Biochemist: The target is an HNH endonuclease domain-containing protein.

Target sequence: MALLKQCSYRGCRKILRDNVKFCDYHQARFELEEKERYKEYQDRRLKDKEKKKQQQFYNSDSWKRVREAVVSDYLGIDIYEYYTTGRIVQGETVHHIIELKDNWSCRLDINNLIYLTERNHRKIHAIYDKSNKDKRIMQDKLFKIINKFQNDFII

Starting nanobody binder, numbered sequentially along the chain: DVQLVESGGGLVQPGGSLRLSCAASGDISRFPSVGWYRQAPGKQRELVATIYSLGNTKYADSVKGRFTISRDNAKNTVYLQMNSLRPEDTAVYYCNAERMSDDGDEIHYWGQGTLVTVSS

Predicted complex (target, then binder):
Amino acid sequence: MALLKQCSYRGCRKILRDNVKFCDYHQARFELEEKERYKEYQDRRLKDKEKKKQQQFYNSDSWKRVREAVVSDYLGIDIYEYYTTGRIVQGETVHHIIELKDNWSCRLDINNLIYLTERNHRKIHAIYDKSNKDKRIMQDKLFKIINKFQNDFII
Amino acid sequence: DVQLVESGGGLVQPGGSLRLSCAASGDISRFPSVGWYRQAPGKQRELVATIYSLGNTKYADSVKGRFTISRDNAKNTVYLQMNSLRPEDTAVYYCNAERMSDDGDEIHYWGQGTLVTVSS
């Protein structure tokens, strides 16, 4: 004689006969909830792994050498500011036009790198965060700026 | 926006000199590059000389050593000193100021032009 027991889902009162934990409805719901929980765990784990990979890259000798070359190539100035306002201001950070998370192979490509003030760096990231369309448009502008600087200052 | 007005054009004999001036209505130092272009009859407009706000200059090969571009920020004026003029320098000379829009497009501001004729 099998023991009768209630569905273990909170608030469910359905009586079960086959030594199962949930009724058919709540078994399906539990399975869906487990898939969602596992997906969230996997997403968090991938984010942490990505952050560590980027941290190691920014500490690398390869990055430090490329960063110095980029700063020298742009004469130490923010060329986005130069072309948009005419102001000559010292840059502070090297920006990856195509972000590391979107294409790792371009991480050391000098043609993917632009020297910016922190203010312009934050402004550009805010535009990237608005939408994928705004991001692509801004990336195209930054590539145009790089190409124009190379043409104006034939090196 | 800036308005550019050229002056100093005229008729000159081969080997002579002229100085072109470009007066700007606004702060010329706020433009990444300012320069001179020229267009001879039946030809495309071509770059003659550029001065960058960073201070460096660039010249077309045909005018190197003969032409000198300079800038006076206090007067908002760009100059083109043209020496050892040749008949092939005959053209309408245009002042140009260039910047980039927020969209990354090149924006050019042009003067009306001044005619330089080099002839016997």

Structural biologist: Every structure and outcome here is computed, and none is measured.

Biochemist: Do Pro32Phe, Met100Leu and Ser101Glu undermine what the starting binder does well?

Structural biologist: Yes, they are predicted to undermine it badly. Originally, Pro32 in CDR1 rests against target Tyr82 and Tyr83, Met100 in CDR3 lies on target Tyr83, Ile145 and Lys148, and Ser101 grazes target Thr84. The variant has no reliable bound structure. Phenylalanine may crowd the tyrosines, but no change is isolated.

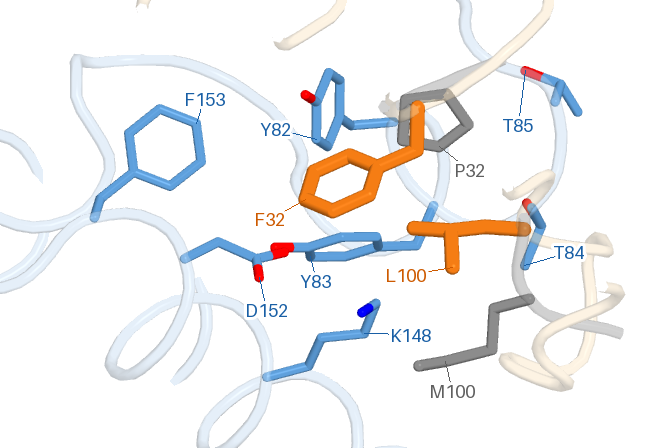
Pro32Phe and Met100Leu overlaid on the earlier pose near target Tyr82, Tyr83 and Lys148, with old side chains gray, new ones orange and target residues blue. Dashes in these pictures mark polar contacts in a single prediction; the text goes by what most predictions agree on, which may be fewer bonds.

Biochemist: Assuming a Pro32Ala, Met100Leu variant were built, would it beat the running best at binding?

Structural biologist: Most likely, yes. Ala32 and Leu100 preserve backbone hydrogen bonds to target Tyr82 and Tyr83, respectively, and Leu100 trades packing against target Lys148 for Thr84. Binder Ser53 and Asp102 gain backbone hydrogen bonds to target Tyr82 and Tyr80, though binder Glu106 loses its salt bridge to Lys148. Compact side chains may let the loops settle closer. Both changes carry forward.

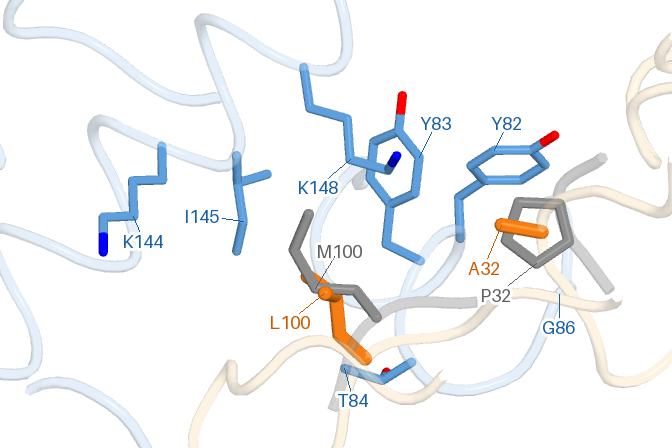
Met100Leu and Pro32Ala near target Tyr82, Tyr83, Thr84 and Ile145.

Biochemist: If the binder carried Ser29Ala and Phe31Trp, would binding get stronger?

Structural biologist: No, it is predicted to weaken sharply. Both original CDR1 residues only brush target Thr85 and Gly86, yet the variant finds no dependable placement. The contacts don't explain this; perhaps the loop's shape suffers.

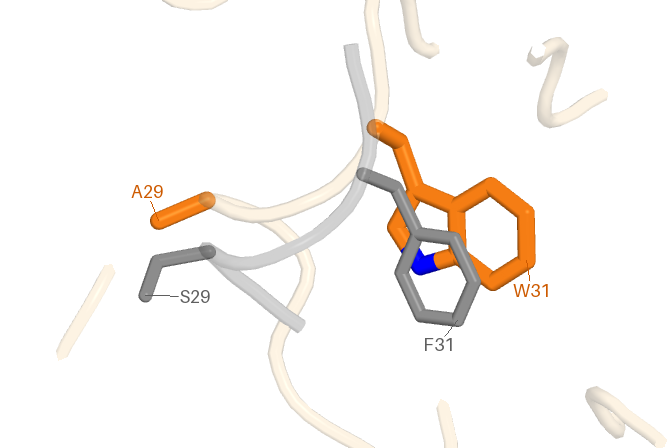
Ser29Ala and Phe31Trp, with no target residue near enough to draw.

Biochemist: What is the binding consequence of Tyr52Ile with Gly104Ser?

Structural biologist: Decline, and a steep one in the prediction. Tyr52 in CDR2 hydrogen-bonds to target Asp152 and lies against it and Phe153, while Gly104 in CDR3 skims target Tyr80 and Lys141. The variant's placement is uncertain. Isoleucine may be a poor substitute for a flat ring, though serine could contribute.

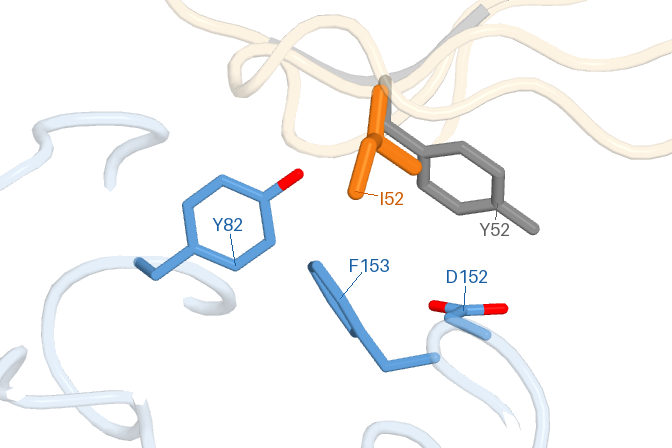
Tyr52Ile beside target Tyr82, Asp152 and Phe153.

Biochemist: Do Ser53Thr, Leu54Thr and Leu100Tyr undermine the running best?

Structural biologist: Yes, severely, by prediction. Ser53 touches target Tyr82, and Leu54 nestles among target Ile77, Tyr82, Ile88 and Phe153. Threonine is shorter and more polar than leucine, plausibly a poor match for that greasy patch, while Tyr100 adds bulk where leucine meets target Tyr83. No trustworthy complex emerges to separate these possibilities.

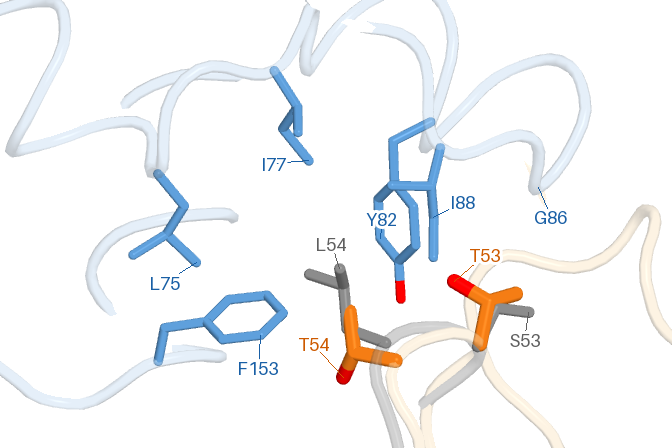
Leu54Thr and Ser53Thr overlaid on the earlier pose near target Ile77, Tyr82, Ile88 and Phe153.

Biochemist: Would a variant with Ala32Tyr and Arg99Ser outdo the running best?

Structural biologist: Probably not; it is expected to fall far short. Ala32 fits against target Tyr82 and Tyr83, whereas Arg99 in CDR3 hardly reaches target Tyr83 and Thr84. The binding geometry becomes unclear, as it does in the Phe32 variant. That suggests little room for a ring at position 32, though neither ring is tried alone.

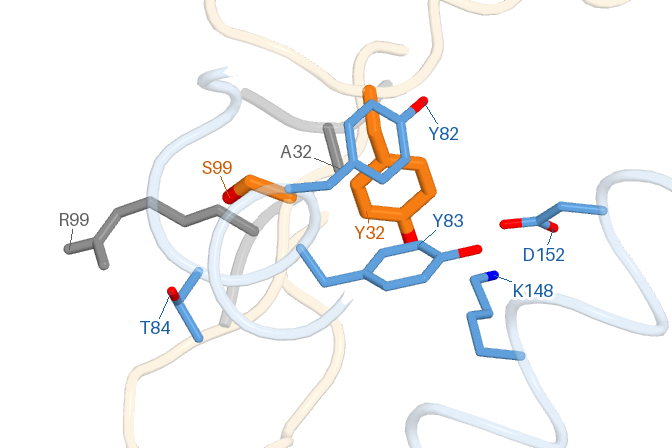
Ala32Tyr and Arg99Ser near target Tyr82, Tyr83 and Thr84.

Biochemist: If the binder carried Tyr52Phe, would it hold the target more tightly?

Structural biologist: No, predicted binding stays about the same. Removing the hydroxyl costs the hydrogen bond to target Asp152, but the ring still covers Asp152 and Phe153. Binder Asp105 also loses its salt bridge to target Lys141. The ring apparently matters more than the hydroxyl. Tyr52 stays.

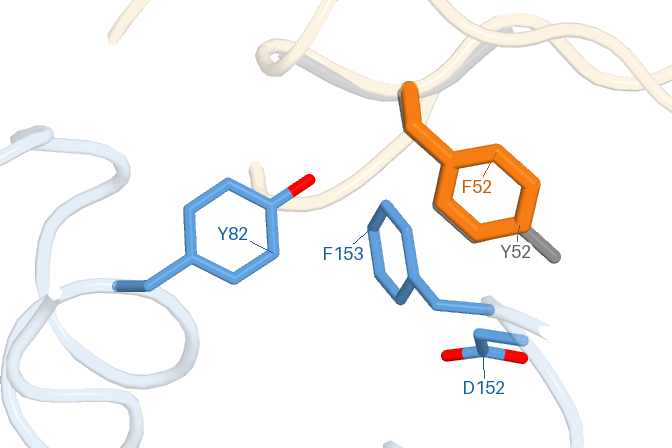
Tyr52Phe beside target Tyr82, Asp152 and Phe153.

Biochemist: Give me a verdict on the binding effect of Phe31Arg.

Structural biologist: Decline, predicted to be large. Phe31 only grazes target Thr85 and Gly86, and arginine makes no lasting contact. Binder Arg30 loses its backbone hydrogen bond to target Gly86, and binder Ser53 lets go of target Tyr82. New CDR3 contacts with target Lys144 and Lys148 don't compensate. I infer that Phe31 supports the binder's own loops.

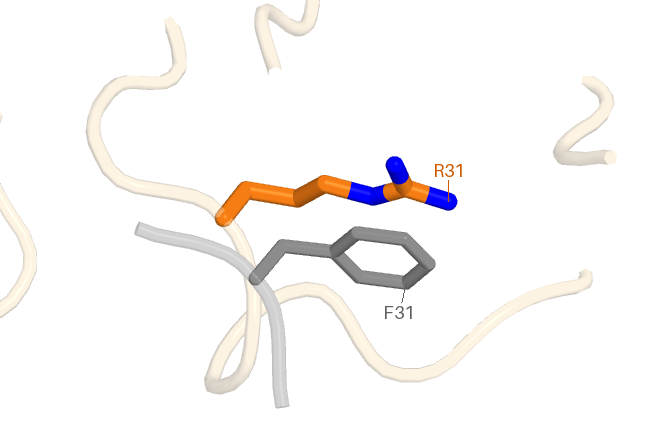
Phe31Arg, with no target residue close enough to show.

Biochemist: Do Ser53Gly, Asp102Pro and Asp103Gly undermine the running best's strengths?

Structural biologist: No, they are predicted to build on them. Gly53 and Pro102 retain backbone hydrogen bonds to target Tyr82 and Tyr80, while Gly103 gives up one to target Lys141. Positions 53 and 54 stop packing against Tyr82, and Leu100 leaves target Thr84. These contacts don't explain the gain; proline and glycine may favor a suitable CDR3 turn. All three carry forward.

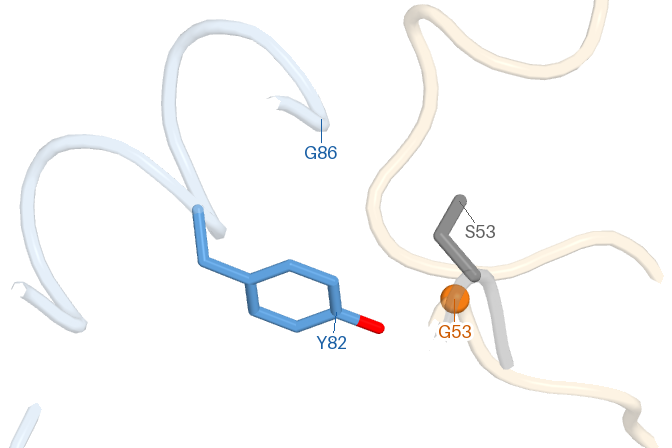
Ser53Gly near target Tyr82 and Gly86.

Biochemist: Assuming we had Leu100Lys, Ser101His and Gly104Glu together, would that beat the running best?

Structural biologist: Probably not; its modelled binding falls well short. Leu100 rests on target Tyr83 and Ile145, while Ser101 and Gly104 just skim target Thr84 and Lys141. The variant has no convincing docked arrangement. Charges may be costly beside this largely hydrophobic surface, but the changes can't be disentangled.

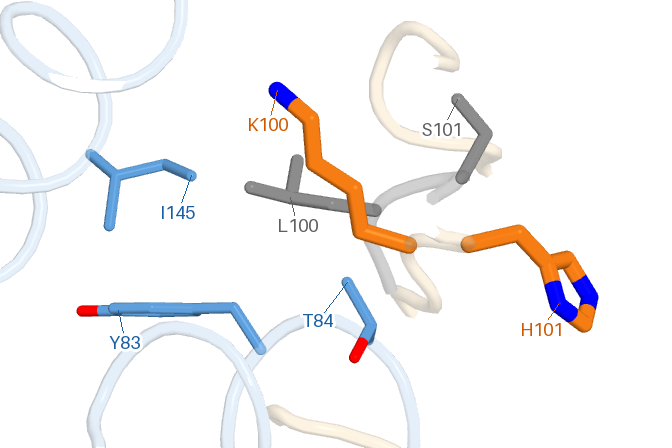
Leu100Lys and Ser101His overlaid on the earlier pose near target Tyr83, Thr84 and Ile145.

Biochemist: With Gly104Leu, would binding get stronger?

Structural biologist: Yes, it is predicted to strengthen. Where glycine scarcely reaches target Lys141, leucine settles among target Tyr80, Met138, Lys141, Leu142 and Ile145. Binder Leu100 loses its contact with Ile145, which Leu104 now covers. Burying a nonpolar side chain against these helical residues probably explains the gain, and this change acts alone. Leu104 carries forward.

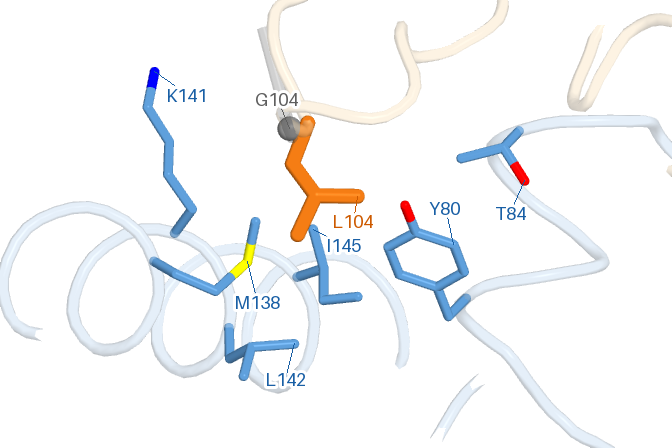
Gly104Leu among target Tyr80, Met138, Lys141, Leu142 and Ile145.

Biochemist: What do Asn56Tyr, Leu100Trp and Ser101Gln mean for binding?

Structural biologist: Decline, a large one as computed. Tyr56 in CDR2 still touches target Phe153 but lacks asparagine's hydrogen bond to the target Asp152 backbone. Trp100 keeps hold of target Tyr83 and adds Lys144, Ile145 and Lys148, while Gln101 remains peripheral. Meanwhile binder Arg30 releases target Gly86, and binder Leu54 leaves Phe153. Extra bulk may gain local contact while unseating other loops.

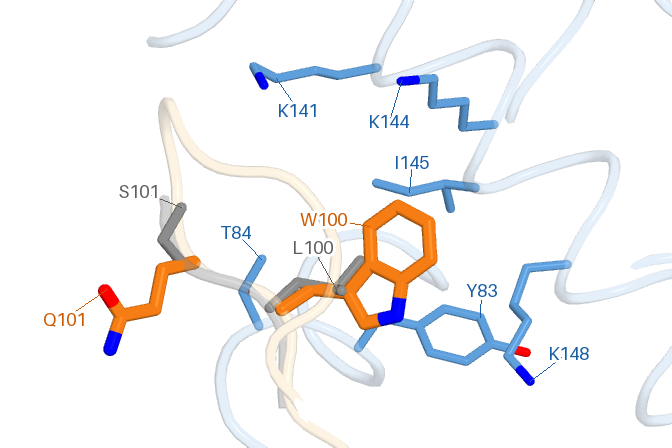
Leu100Trp and Ser101Gln near target Tyr83, Lys144, Ile145 and Lys148.

Biochemist: Do Arg30Gln and Gly103Phe undermine what the running best does well?

Structural biologist: No, the variant is predicted to keep pace. Gln30 preserves the hydrogen bond to target Gly86, which joins backbone to backbone and needs no arginine. Phe103 gains packing against target Ile127 and a backbone hydrogen bond to Lys141, without net benefit. Neither is kept.

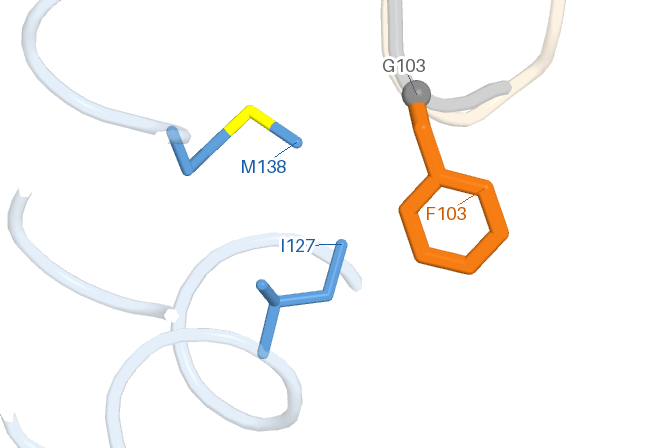
Gly103Phe near target Ile127 and Met138.

Biochemist: Were a Phe31Ile variant built, would it bind better than the running best?

Structural biologist: Probably not; the prediction puts it far behind. Phe31 has only glancing contact with target Gly86, yet isoleucine leaves the complex poorly defined. Alongside the arginine and tryptophan variants, this suggests the loop needs phenylalanine's particular shape, beyond mere hydrophobicity.

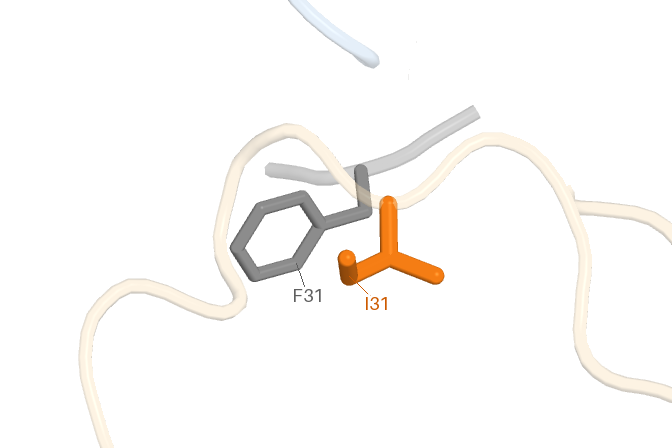
Phe31Ile, with no target residue within drawing range.

Biochemist: If the binder carried Arg99His, would its binding strengthen?

Structural biologist: No, it is expected to stay about level. Both side chains merely brush target Tyr83 and Thr84, so arginine's charge seems to contribute little. Arg99 remains.

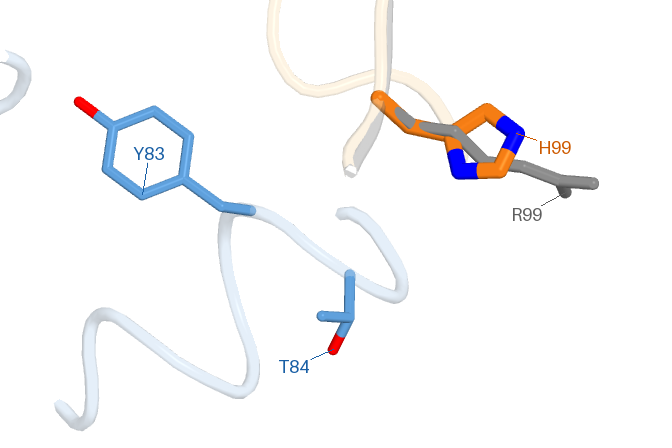
Arg99His near target Tyr83 and Thr84.

Biochemist: Sum up the binding consequence of Ala32Pro with Tyr52Phe.

Structural biologist: None, as predicted. Pro32 matches alanine's contacts with target Tyr82 and Tyr83, and Phe52 again keeps the packing without the hydrogen bond to target Asp152. Binder Leu54 gains contact with target Ile77, Tyr82 and Phe149. Either compact residue seems acceptable at position 32, and the running best stands.

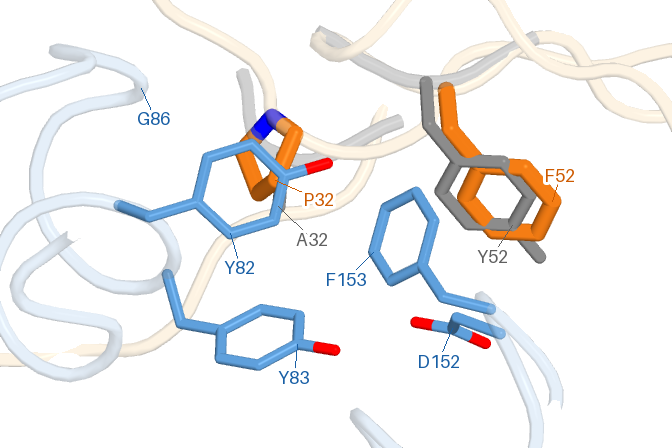
Ala32Pro and Tyr52Phe near target Tyr82, Tyr83, Asp152 and Phe153.

Biochemist: Do Pro102Ala and Gly103Asn undermine the running best?

Structural biologist: No, predicted binding keeps pace. Ala102 retains the backbone hydrogen bond to target Tyr80, and Asn103, like glycine, only skirts target Met138 and Lys141, now grazing Ile127 too. The turn apparently works without proline or glycine. Neither change is adopted.

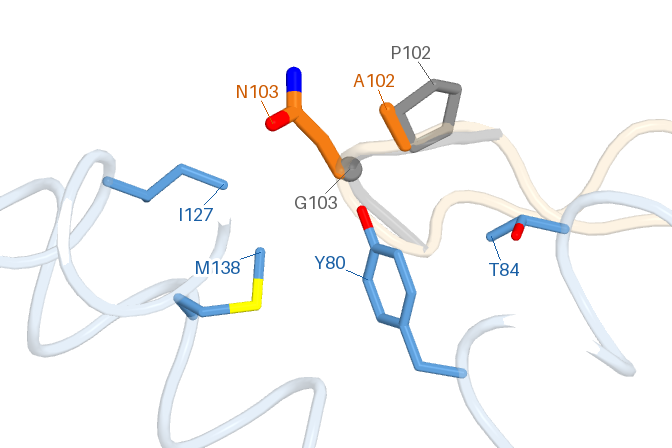
Pro102Ala and Gly103Asn near target Tyr80, Ile127 and Met138.

Biochemist: Which design is best overall?

Structural biologist: The one combining Pro32Ala, Ser53Gly, Met100Leu, Asp102Pro, Asp103Gly and Gly104Leu. It is predicted to bind far better than the start, with a confidently modelled interface.

Final sequence: DVQLVESGGGLVQPGGSLRLSCAASGDISRFASVGWYRQAPGKQRELVATIYGLGNTKYADSVKGRFTISRDNAKNTVYLQMNSLRPEDTAVYYCNAERLSPGLDEIHYWGQGTLVTVSS

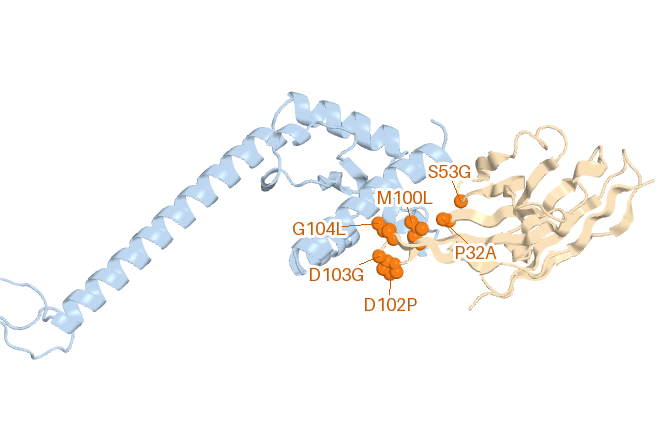
The whole final complex, target pale blue and binder pale orange, with side chains that differ from the start as orange spheres.

Biochemist: What does this target want from a binder?

Structural biologist: The predictions favor backbone hydrogen bonds from binder positions 30, 32, 53, 100 and 102 to target Gly86, Tyr82, Tyr83 and Tyr80, surrounded by well-fitted nonpolar side chains. That means alanine or proline at 32, an aromatic ring at 52 and leucine at 54 against target Phe153, and leucine at 100 on target Tyr83. Leucine at 104, among target Tyr80, Met138, Leu142 and Ile145, is the clearest individual gain.

Around that core, binder Asn56 and Lys58 hydrogen-bond to the target backbone at Asp152 and Asn151, while binder Glu98 and Asp105 pair with target Lys148 and Lys141. Positions 30, 99, 102 and 103 tolerate the alternatives in the evenly matched variants.

The predictions argue against replacing Phe31, however little it touches the target. They also disfavor rings at 32, rings or charge at 100, and larger residues at 101, although those warnings rest on combined changes.